Target, a bacterial SRPBCC family protein: MNRIRHTEKFQISRPVDVVFPLFSPEGEKDWVPGWDYKNIMEGTILREDYVFVTESHDHAAEEAIWIVKRYEPESYCVDFYKVEAGEKVGVVSVRCVPVSDGETEVWVTYEYIALTEKGRRFVETFTEGAYKEFIGEWKRLLETYFLAVECC

Starting minibinder: SRKKRKRALMKKYSRLFYEIIEAIMERTGLSRKDAMKVVADAYKEEFPKAKNEEETLIRLFKDLAERTGDPKIYDIALELYKAALERLKHPRYH

Backbone model:
């Protein structure tokens, strides 16, 4: 198996204009523990073809190169390529749907394409159940972020 | 920088806070919104009284048990904290 794709969704009781910007390298600083990125381009405002780099603390020789594939903020859509040389390519797609003034439905799709045997072994473990837990953690982290905003 | 430290602690233990909220909902019947407020109010009160991360969390767990009138909340929160410490030894994917 060299390729896999999963989609999951969840709801956040916040307006879409507050939720959507959190799905960016700057926004993820606020809710993803341990998130760090290297900004190598001018400014931090997302746009199509924006490039940034993240480090892997598990694998010191591997960096991920991220490229914004699609950026349509008026439709609350953002897509990223994630390139992990020697392993795999990911496509991460986030779409936010305003279900009401105070409620957002978030759809997250991860697709991985294995480049090597190491990538193929990862894809084999990236099951539907593993993905559901992975996106469930996104929801938990975001809800705690909004708790922190309210209490601090 | 106290505000920043308060937010950073909650971020570091975000799953712990989430799980404590759910434990409160289960044991008290409160809605998620109300359980979140209980935790927020307790955290706001206890954070400035503590001198470090561990003391902050232990004070929080005791406060939550008192606020809810349920001493088992302390025991549950402590076990969740032990699990959170184990998770912090394992990096996450993103």
């Amino acid at each position: 198996m060299n390729r896999i794709r999963h989609t999951e969704k969840f709801q956040i009781s916040r307006p879409v204009d507050v939720v959507f910007p959190l799905f960016s390298p700057e926004g993820e600083k606020d809710w993803v523990p341990g998130w760090d990125y290297k900004n190598i381009m001018e400014g931090t405002i997302l746009r199509e073809d924006y490039v940034f780099v993240t480090e892997s603390h598990d694998h010191a020789a591997e960096e991920a190169i991220w490229i914004v594939k699609r950026y349509e903020p008026e439709s609350y859509c953002v897509d990223f390529y994630k390139v992990e040389a020697g392993e795999k390519v990911g496509v991460v797609s986030v779409r936010c749907v305003p279900v009401s003034d105070g409620e957002t439905e978030v759809w997250v799709t991860y697709e991985y394409i294995a480049l090597t045997e190491k990538g193929r072994r990862f894809v084999e473990t990236f099951t539907e159940g593993a993905y559901k837990e992975f996106i469930g953690e996104w929801k938990r982290l975001l809800e705690t972020y909004f708790l922190a905003v309210e209490c601090c | 920088s106290r505000k920043k430290r308060k937010r950073a602690l909650m971020k570091k233990y975000s799953r712990l806070f989430y799980e404590i909220i759910e434990a409160i909902m289960e044991r008290t019947g409160l809605s998620r919104k109300d359980a979140m407020k209980v935790v927020a109010d307790a955290y706001k009160e206890e954070f400035p009284k503590a001198k470090n991360e561990e003391e902050t969390l232990i004070r929080l767990f005791k406060d939550l048990a008192e606020r809810t009138g349920d001493p088992k909340i302390y025991d549950i929160a402590l076990e969740l904290y032990k699990a959170a410490l184990e998770r912090l030894k394992h990096p996450r994917y993103h």

Nothing was measured in a laboratory: the structures and the effect of each replacement are all computed predictions.

## Trial 1: A40P

Ala40, in binder helix 3, lightly touched target Leu147 and Cys151. A40P ranked lower than the starting design, which remained the current lead. The variant could not be placed reliably on the target, possibly because proline, lacking a backbone amide hydrogen, disturbed the helix.

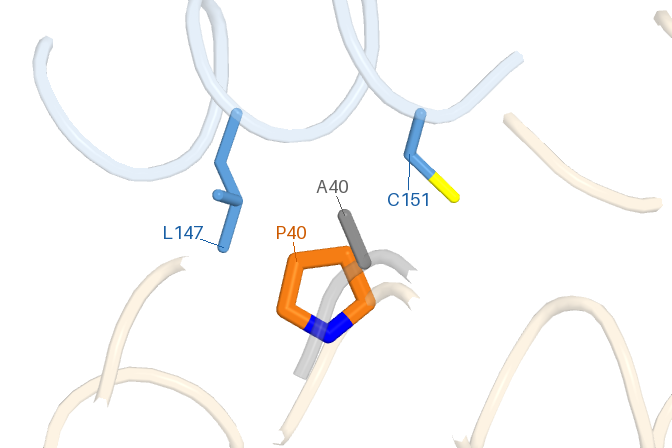
A40P near target Leu147 and Cys151, with the old side chain gray, the new one orange and target residues blue. Dashes in these pictures mark polar contacts in a single prediction; only those that persist from model to model count as bonds in the text.

## Trial 2: M36Q

Met36, also in helix 3, rested against target Leu147. M36Q was predicted to be advantageous and became the current lead. Glutamine only grazed target Glu143 and Leu147, and binder Arg32 lost its salt bridge to that glutamate. However, binder Ser14 gained a hydrogen bond to target Thr144, while binder Arg7 and Tyr93 reached target Val149 and Pro33, respectively. A polar residue here may have let the binder settle differently.

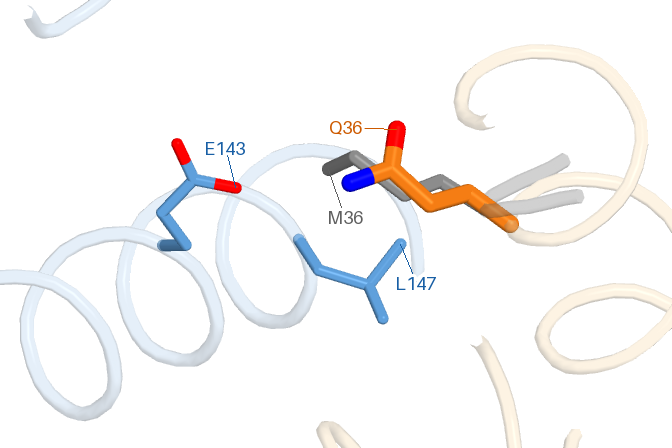
M36Q with target Glu143 and Leu147.

## Trial 3: K11R

Lys11, in binder helix 1, hydrogen-bonded to the backbone of target Lys29 and leaned on Asp30. K11R was expected to reduce affinity and was set aside. Arginine kept both contacts, but binder His94 lost contact with target Glu28, so the bulkier charged group may have shifted the fit elsewhere.

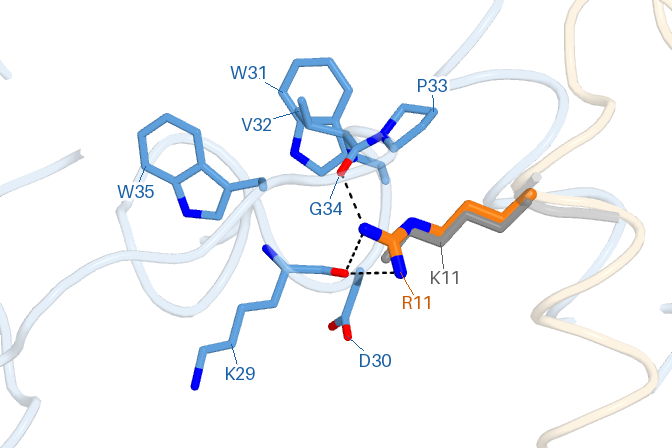
K11R beside the target segment from Lys29 to Trp35.

## Trial 4: K44M

Lys44 of helix 3 lay against target Cys151. The K44M variant was predicted to bind more tightly and was carried forward. Methionine touched both Cys151 and Cys152 of the target, and its uncharged, flexible chain plausibly suited these fairly nonpolar residues. The gain came despite binder Met10, Tyr93 and His94 losing contacts with target Thr144, Pro33 and Tyr110, respectively.

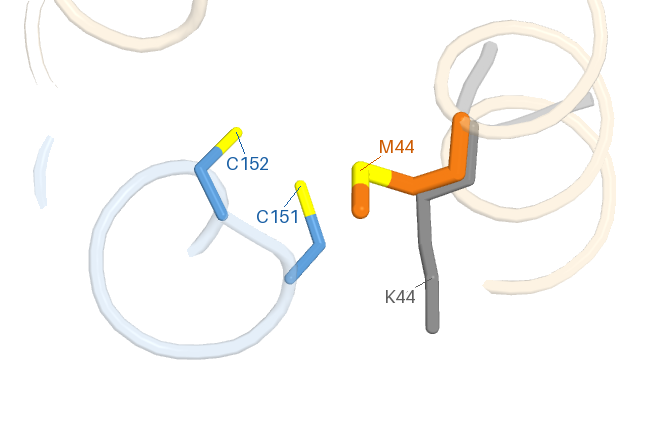
K44M with target Cys151 and Cys152.

## Trial 5: H94T

His94, ending the binder's terminal loop, contacted target Val32 and Trp35 and hydrogen-bonded through its backbone to target Lys82. H94T was predicted to be tolerated, without a gain, and was not kept. Threonine retained only the backbone bond, suggesting that the ring's packing contributed little.

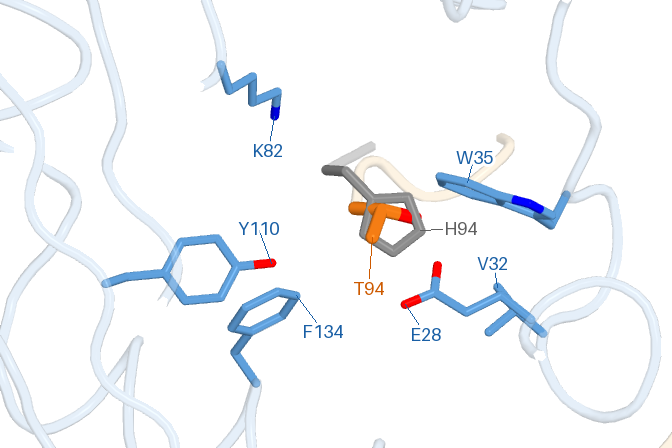
H94T among target residues including Val32, Trp35 and Lys82.

## Trial 6: K89Y

Lys89, in binder helix 5, had no persistent contact with the target. By the model, K89Y made the design less likely to bind, so lysine stayed. Tyrosine found no lasting partner either, and the contacts did not explain the result.

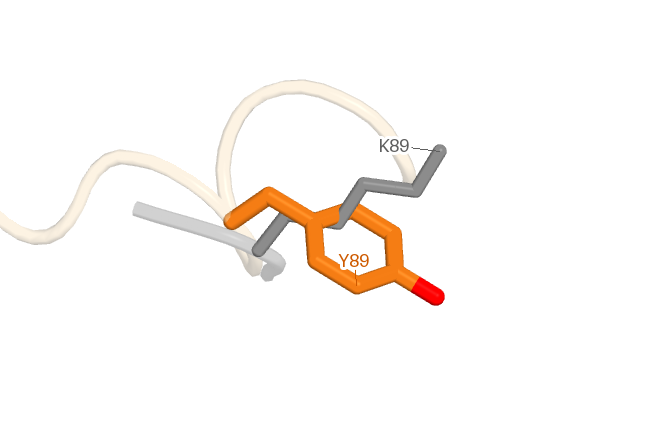
K89Y, with no target residue near enough to be drawn.

## Trial 7: Y93L

Tyr93, in the binder's terminal loop, sat against target Asp58 and His59. Y93L ranked about level with the current lead and was not adopted. Leucine made no consistent target contact, which implied that the tyrosine's packing was dispensable.

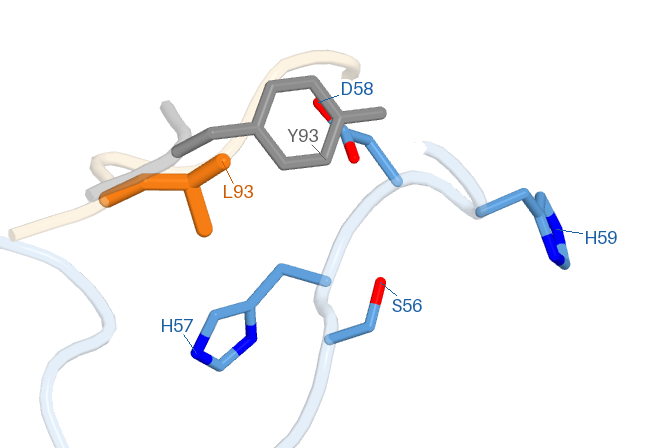
Y93L near target Ser56, His57, Asp58 and His59.

## Trial 8: Y43L

Tyr43 of helix 3 packed against target Cys152. Y43L was predicted to be highly damaging and was discarded. Leucine did not stay in touch with the target, and neighboring binder Met44 also lost Cys152. The aromatic ring may have helped seat the end of the target chain.

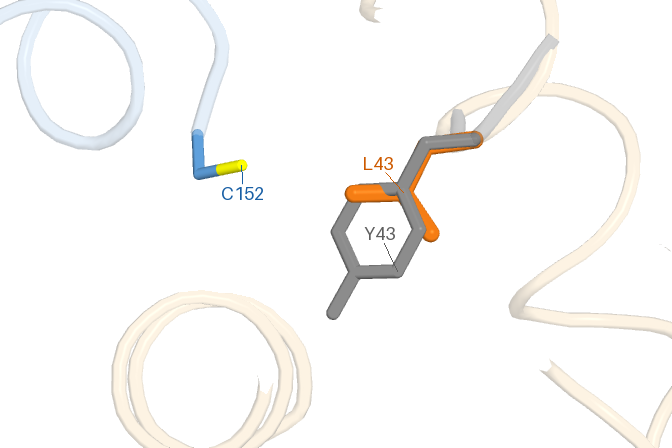
Y43L with target Cys152.

## Trial 9: Y43V

Y43V put a small, branched side chain in place of the same ring beside target Cys152. This variant ranked far lower, and tyrosine remained. Valine touched target Cys151, while binder Lys6 moved from Cys152 to the Cys151 backbone and binder Phe17 reached target Thr144. Binder Arg7 and Ala40 lost their respective links to the target's Val149 backbone and Cys151. Apparently neither aliphatic replacement could supply tyrosine's reach or flat surface.

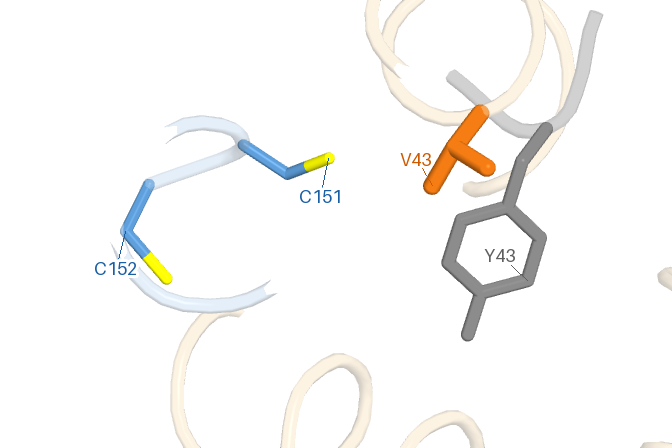
Y43V with target Cys151 and Cys152.

## Trial 10: M10Y

Met10, in binder helix 1, nestled against Leu147 and Ala148 on a target helix. M10Y was expected to reduce affinity sharply and was dropped. No dependable bound arrangement emerged. A rigid ring was probably too large for the space that flexible methionine occupied.

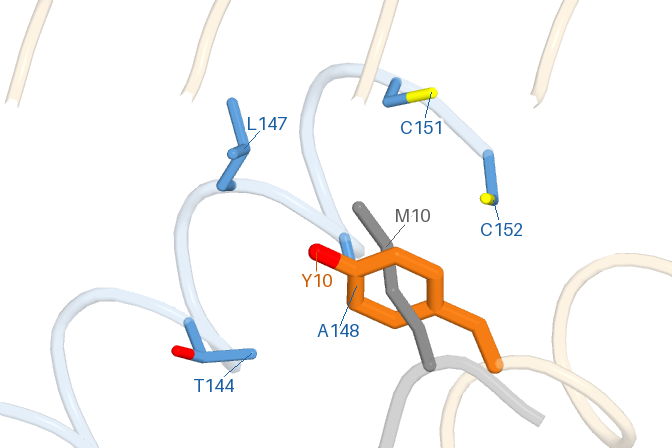
M10Y facing target Thr144, Leu147, Ala148, Cys151 and Cys152.

## Trial 11: K11M

In the current lead, binder Lys11 bonded to the target Lys29 backbone and touched Asp30 and Pro33. With K11M, the design was predicted to bind more weakly, and lysine was retained. Methionine lay instead against target Trp31, Thr144 and Tyr145, which evidently may not have offset the lost charge and hydrogen bond.

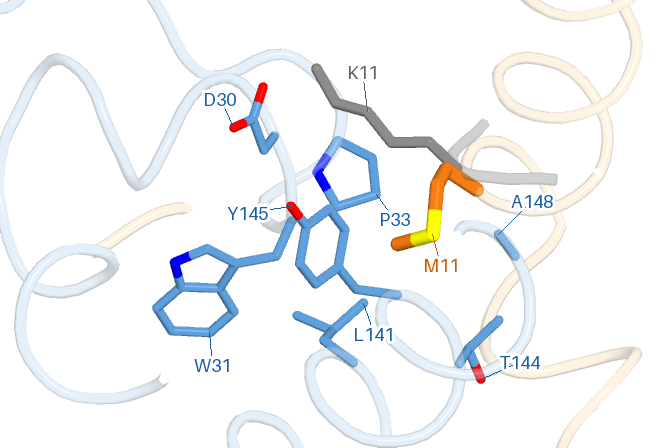
K11M among target residues including Trp31, Thr144 and Tyr145.

## Trial 12: S14G

Ser14, in binder helix 2, touched target Thr144 and hydrogen-bonded to it through both backbone and side chain. S14G ranked higher and became the current lead. Glycine kept the backbone bond, while binder Met10 regained Thr144 and binder Arg15 gained packing against target Glu137 and Arg140. Removing the side chain may have let the helices fit more closely, outweighing the lost bond.

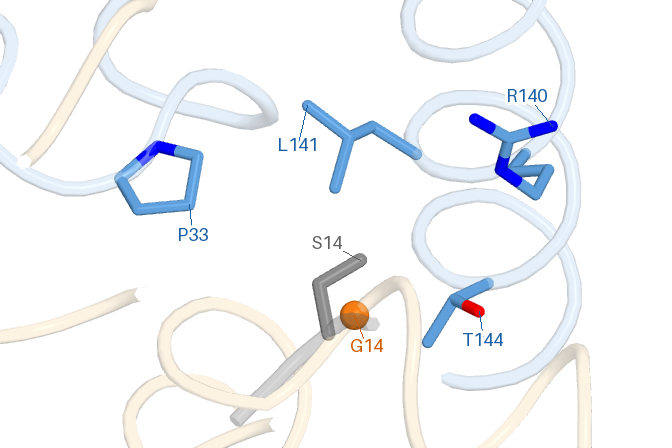
S14G with target Pro33, Arg140, Leu141 and Thr144.

## Trial 13: K3R

Lys3, early in binder helix 1, contacted target Cys152. K3R was expected to leave affinity about unchanged and was not taken forward. Arginine made the same contact, so either long, positive side chain seemed adequate.

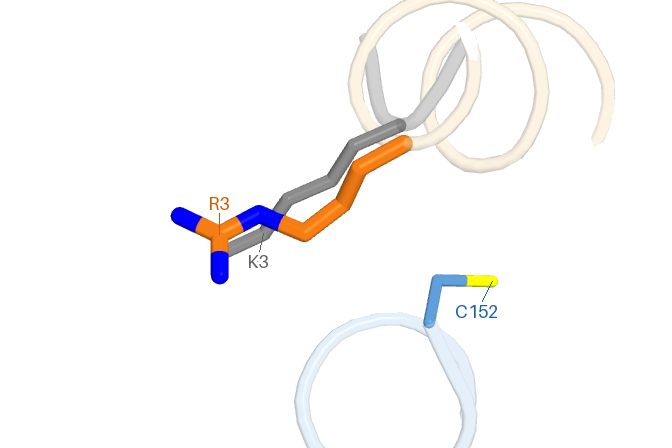
K3R beside target Cys152.

## Trial 14: K11M

K11M was now applied to the Gly14 design, where binder Lys11 bonded to the target Lys29 backbone and lay along Asp30, Trp31, Val32 and Pro33. The replacement was predicted to be damaging and was rejected. Methionine again met target Trp31, Thr144 and Tyr145. Binder Arg7 lost its bond to the target Val149 backbone and binder Phe17 lost Thr144, suggesting a disturbance beyond the replaced residue.

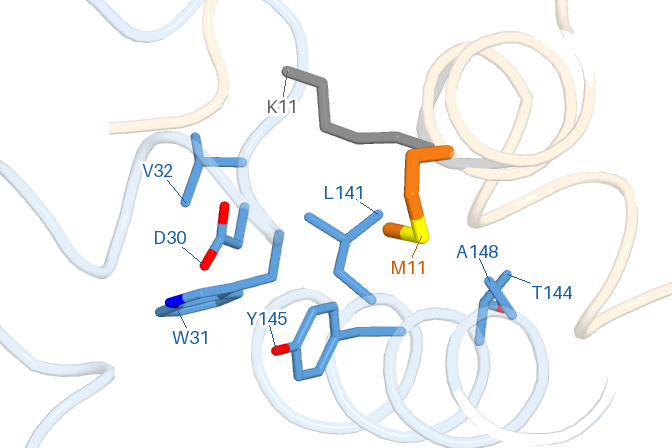
K11M with nearby target residues including Trp31, Val32, Thr144 and Tyr145.

## Trial 15: G14A

Binder Gly14 met target Thr144 only through a backbone hydrogen bond. G14A ranked about the same, so glycine stayed. Alanine preserved the bond and added contacts with target Leu141 and Thr144. Since a methyl group fitted, serine's drawback was probably its hydroxyl, through either extra bulk or polarity.

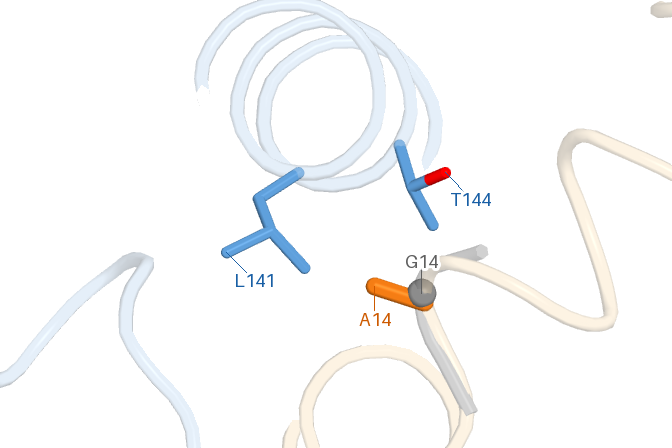
G14A with target Leu141 and Thr144.

## Trial 16: K11V

K11V removed the binder lysine that ran along target Lys29 to Pro33. The replacement was predicted to be tolerated, and the current lead was unchanged. Valine touched target Trp31 and Tyr145. Binder Arg7 traded its bond to target Val149 for contact with Ala148, and binder Arg15 stopped packing against target Arg140. Lysine's charge and hydrogen bond thus appeared replaceable, although the contacts did not show why valine fared better than methionine.

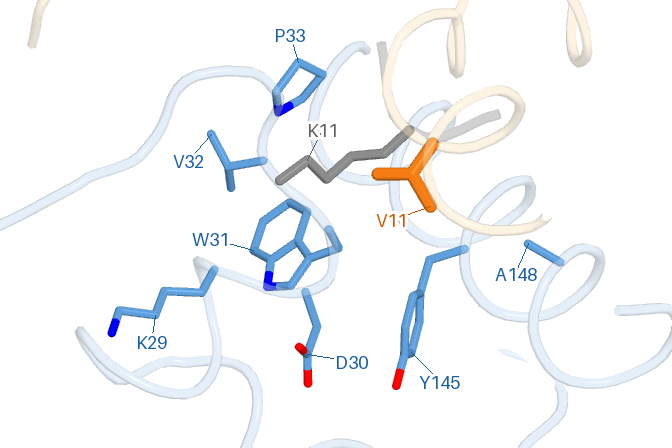
K11V near target Lys29 to Pro33, Tyr145 and Ala148.

## Trial 17: R15K

Arg15, in binder helix 2, formed salt bridges with target Glu133 and Glu137 and packed against Glu137 and the like-charged Arg140. R15K left the design much less likely to bind, by the model, and was not kept. Lysine preserved both bridges and stayed near Arg140 but lost the packing, and binder Phe17 lost target Thr144. Charge alone seemed insufficient: arginine's flat guanidinium group can stack on another arginine in a way that lysine's amine cannot.

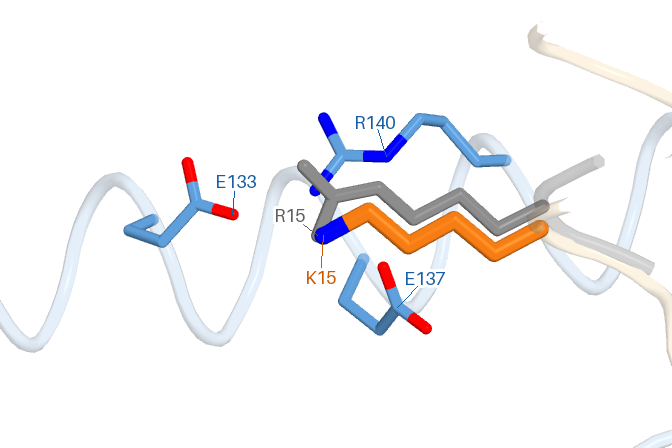
R15K with target Glu133, Glu137 and Arg140.

## Trial 18: K6E

Lys6, in binder helix 1, rested on target Cys152. The K6E variant was predicted to bind far more weakly and was discarded. Its position on the target was uncertain. Because Cys152 ends the target chain, repulsion between glutamate and the terminal carboxylate was one possible cause.

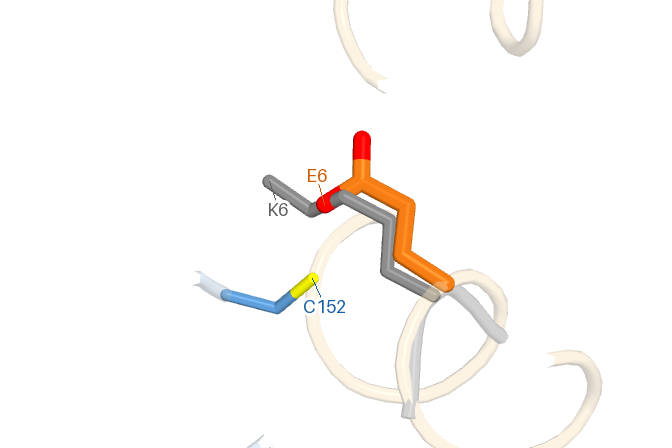
K6E beside target Cys152.

## The best design and what the predictions favored

The best design carried S14G+M36Q+K44M and ranked far higher than the start.

Final sequence: SRKKRKRALMKKYGRLFYEIIEAIMERTGLSRKDAQKVVADAYMEEFPKAKNEEETLIRLFKDLAERTGDPKIYDIALELYKAALERLKHPRYH

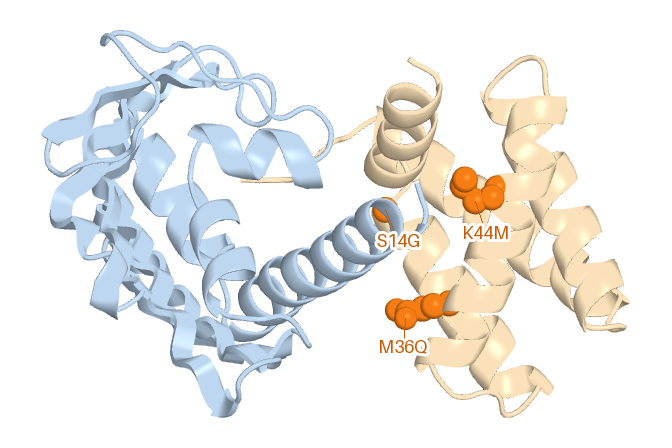
The final complex, with the target pale blue, the binder pale orange and side chains that differ from the start as orange spheres.

The predictions favored a binder that engaged the target's C-terminal stretch, from Glu133 to Cys152. Along that helix, they preferred arginine at binder position 15 for salt bridges and packing, glycine or alanine at 14 against target Thr144, and flexible methionine at 10 beside target Leu147 and Ala148. Polar glutamine was preferred to methionine at 36. Around the target's terminal cysteines, they favored aromatic tyrosine at 43, nonpolar methionine at 44 and positive lysine at 6.

Binder position 11 accepted lysine or valine, and positions 3, 93 and 94 tolerated the replacements tried. The predictions disfavored proline at 40, tyrosine at 10 or 89, smaller aliphatic residues at 43, arginine or methionine at 11, lysine at 15 and negative glutamate at 6.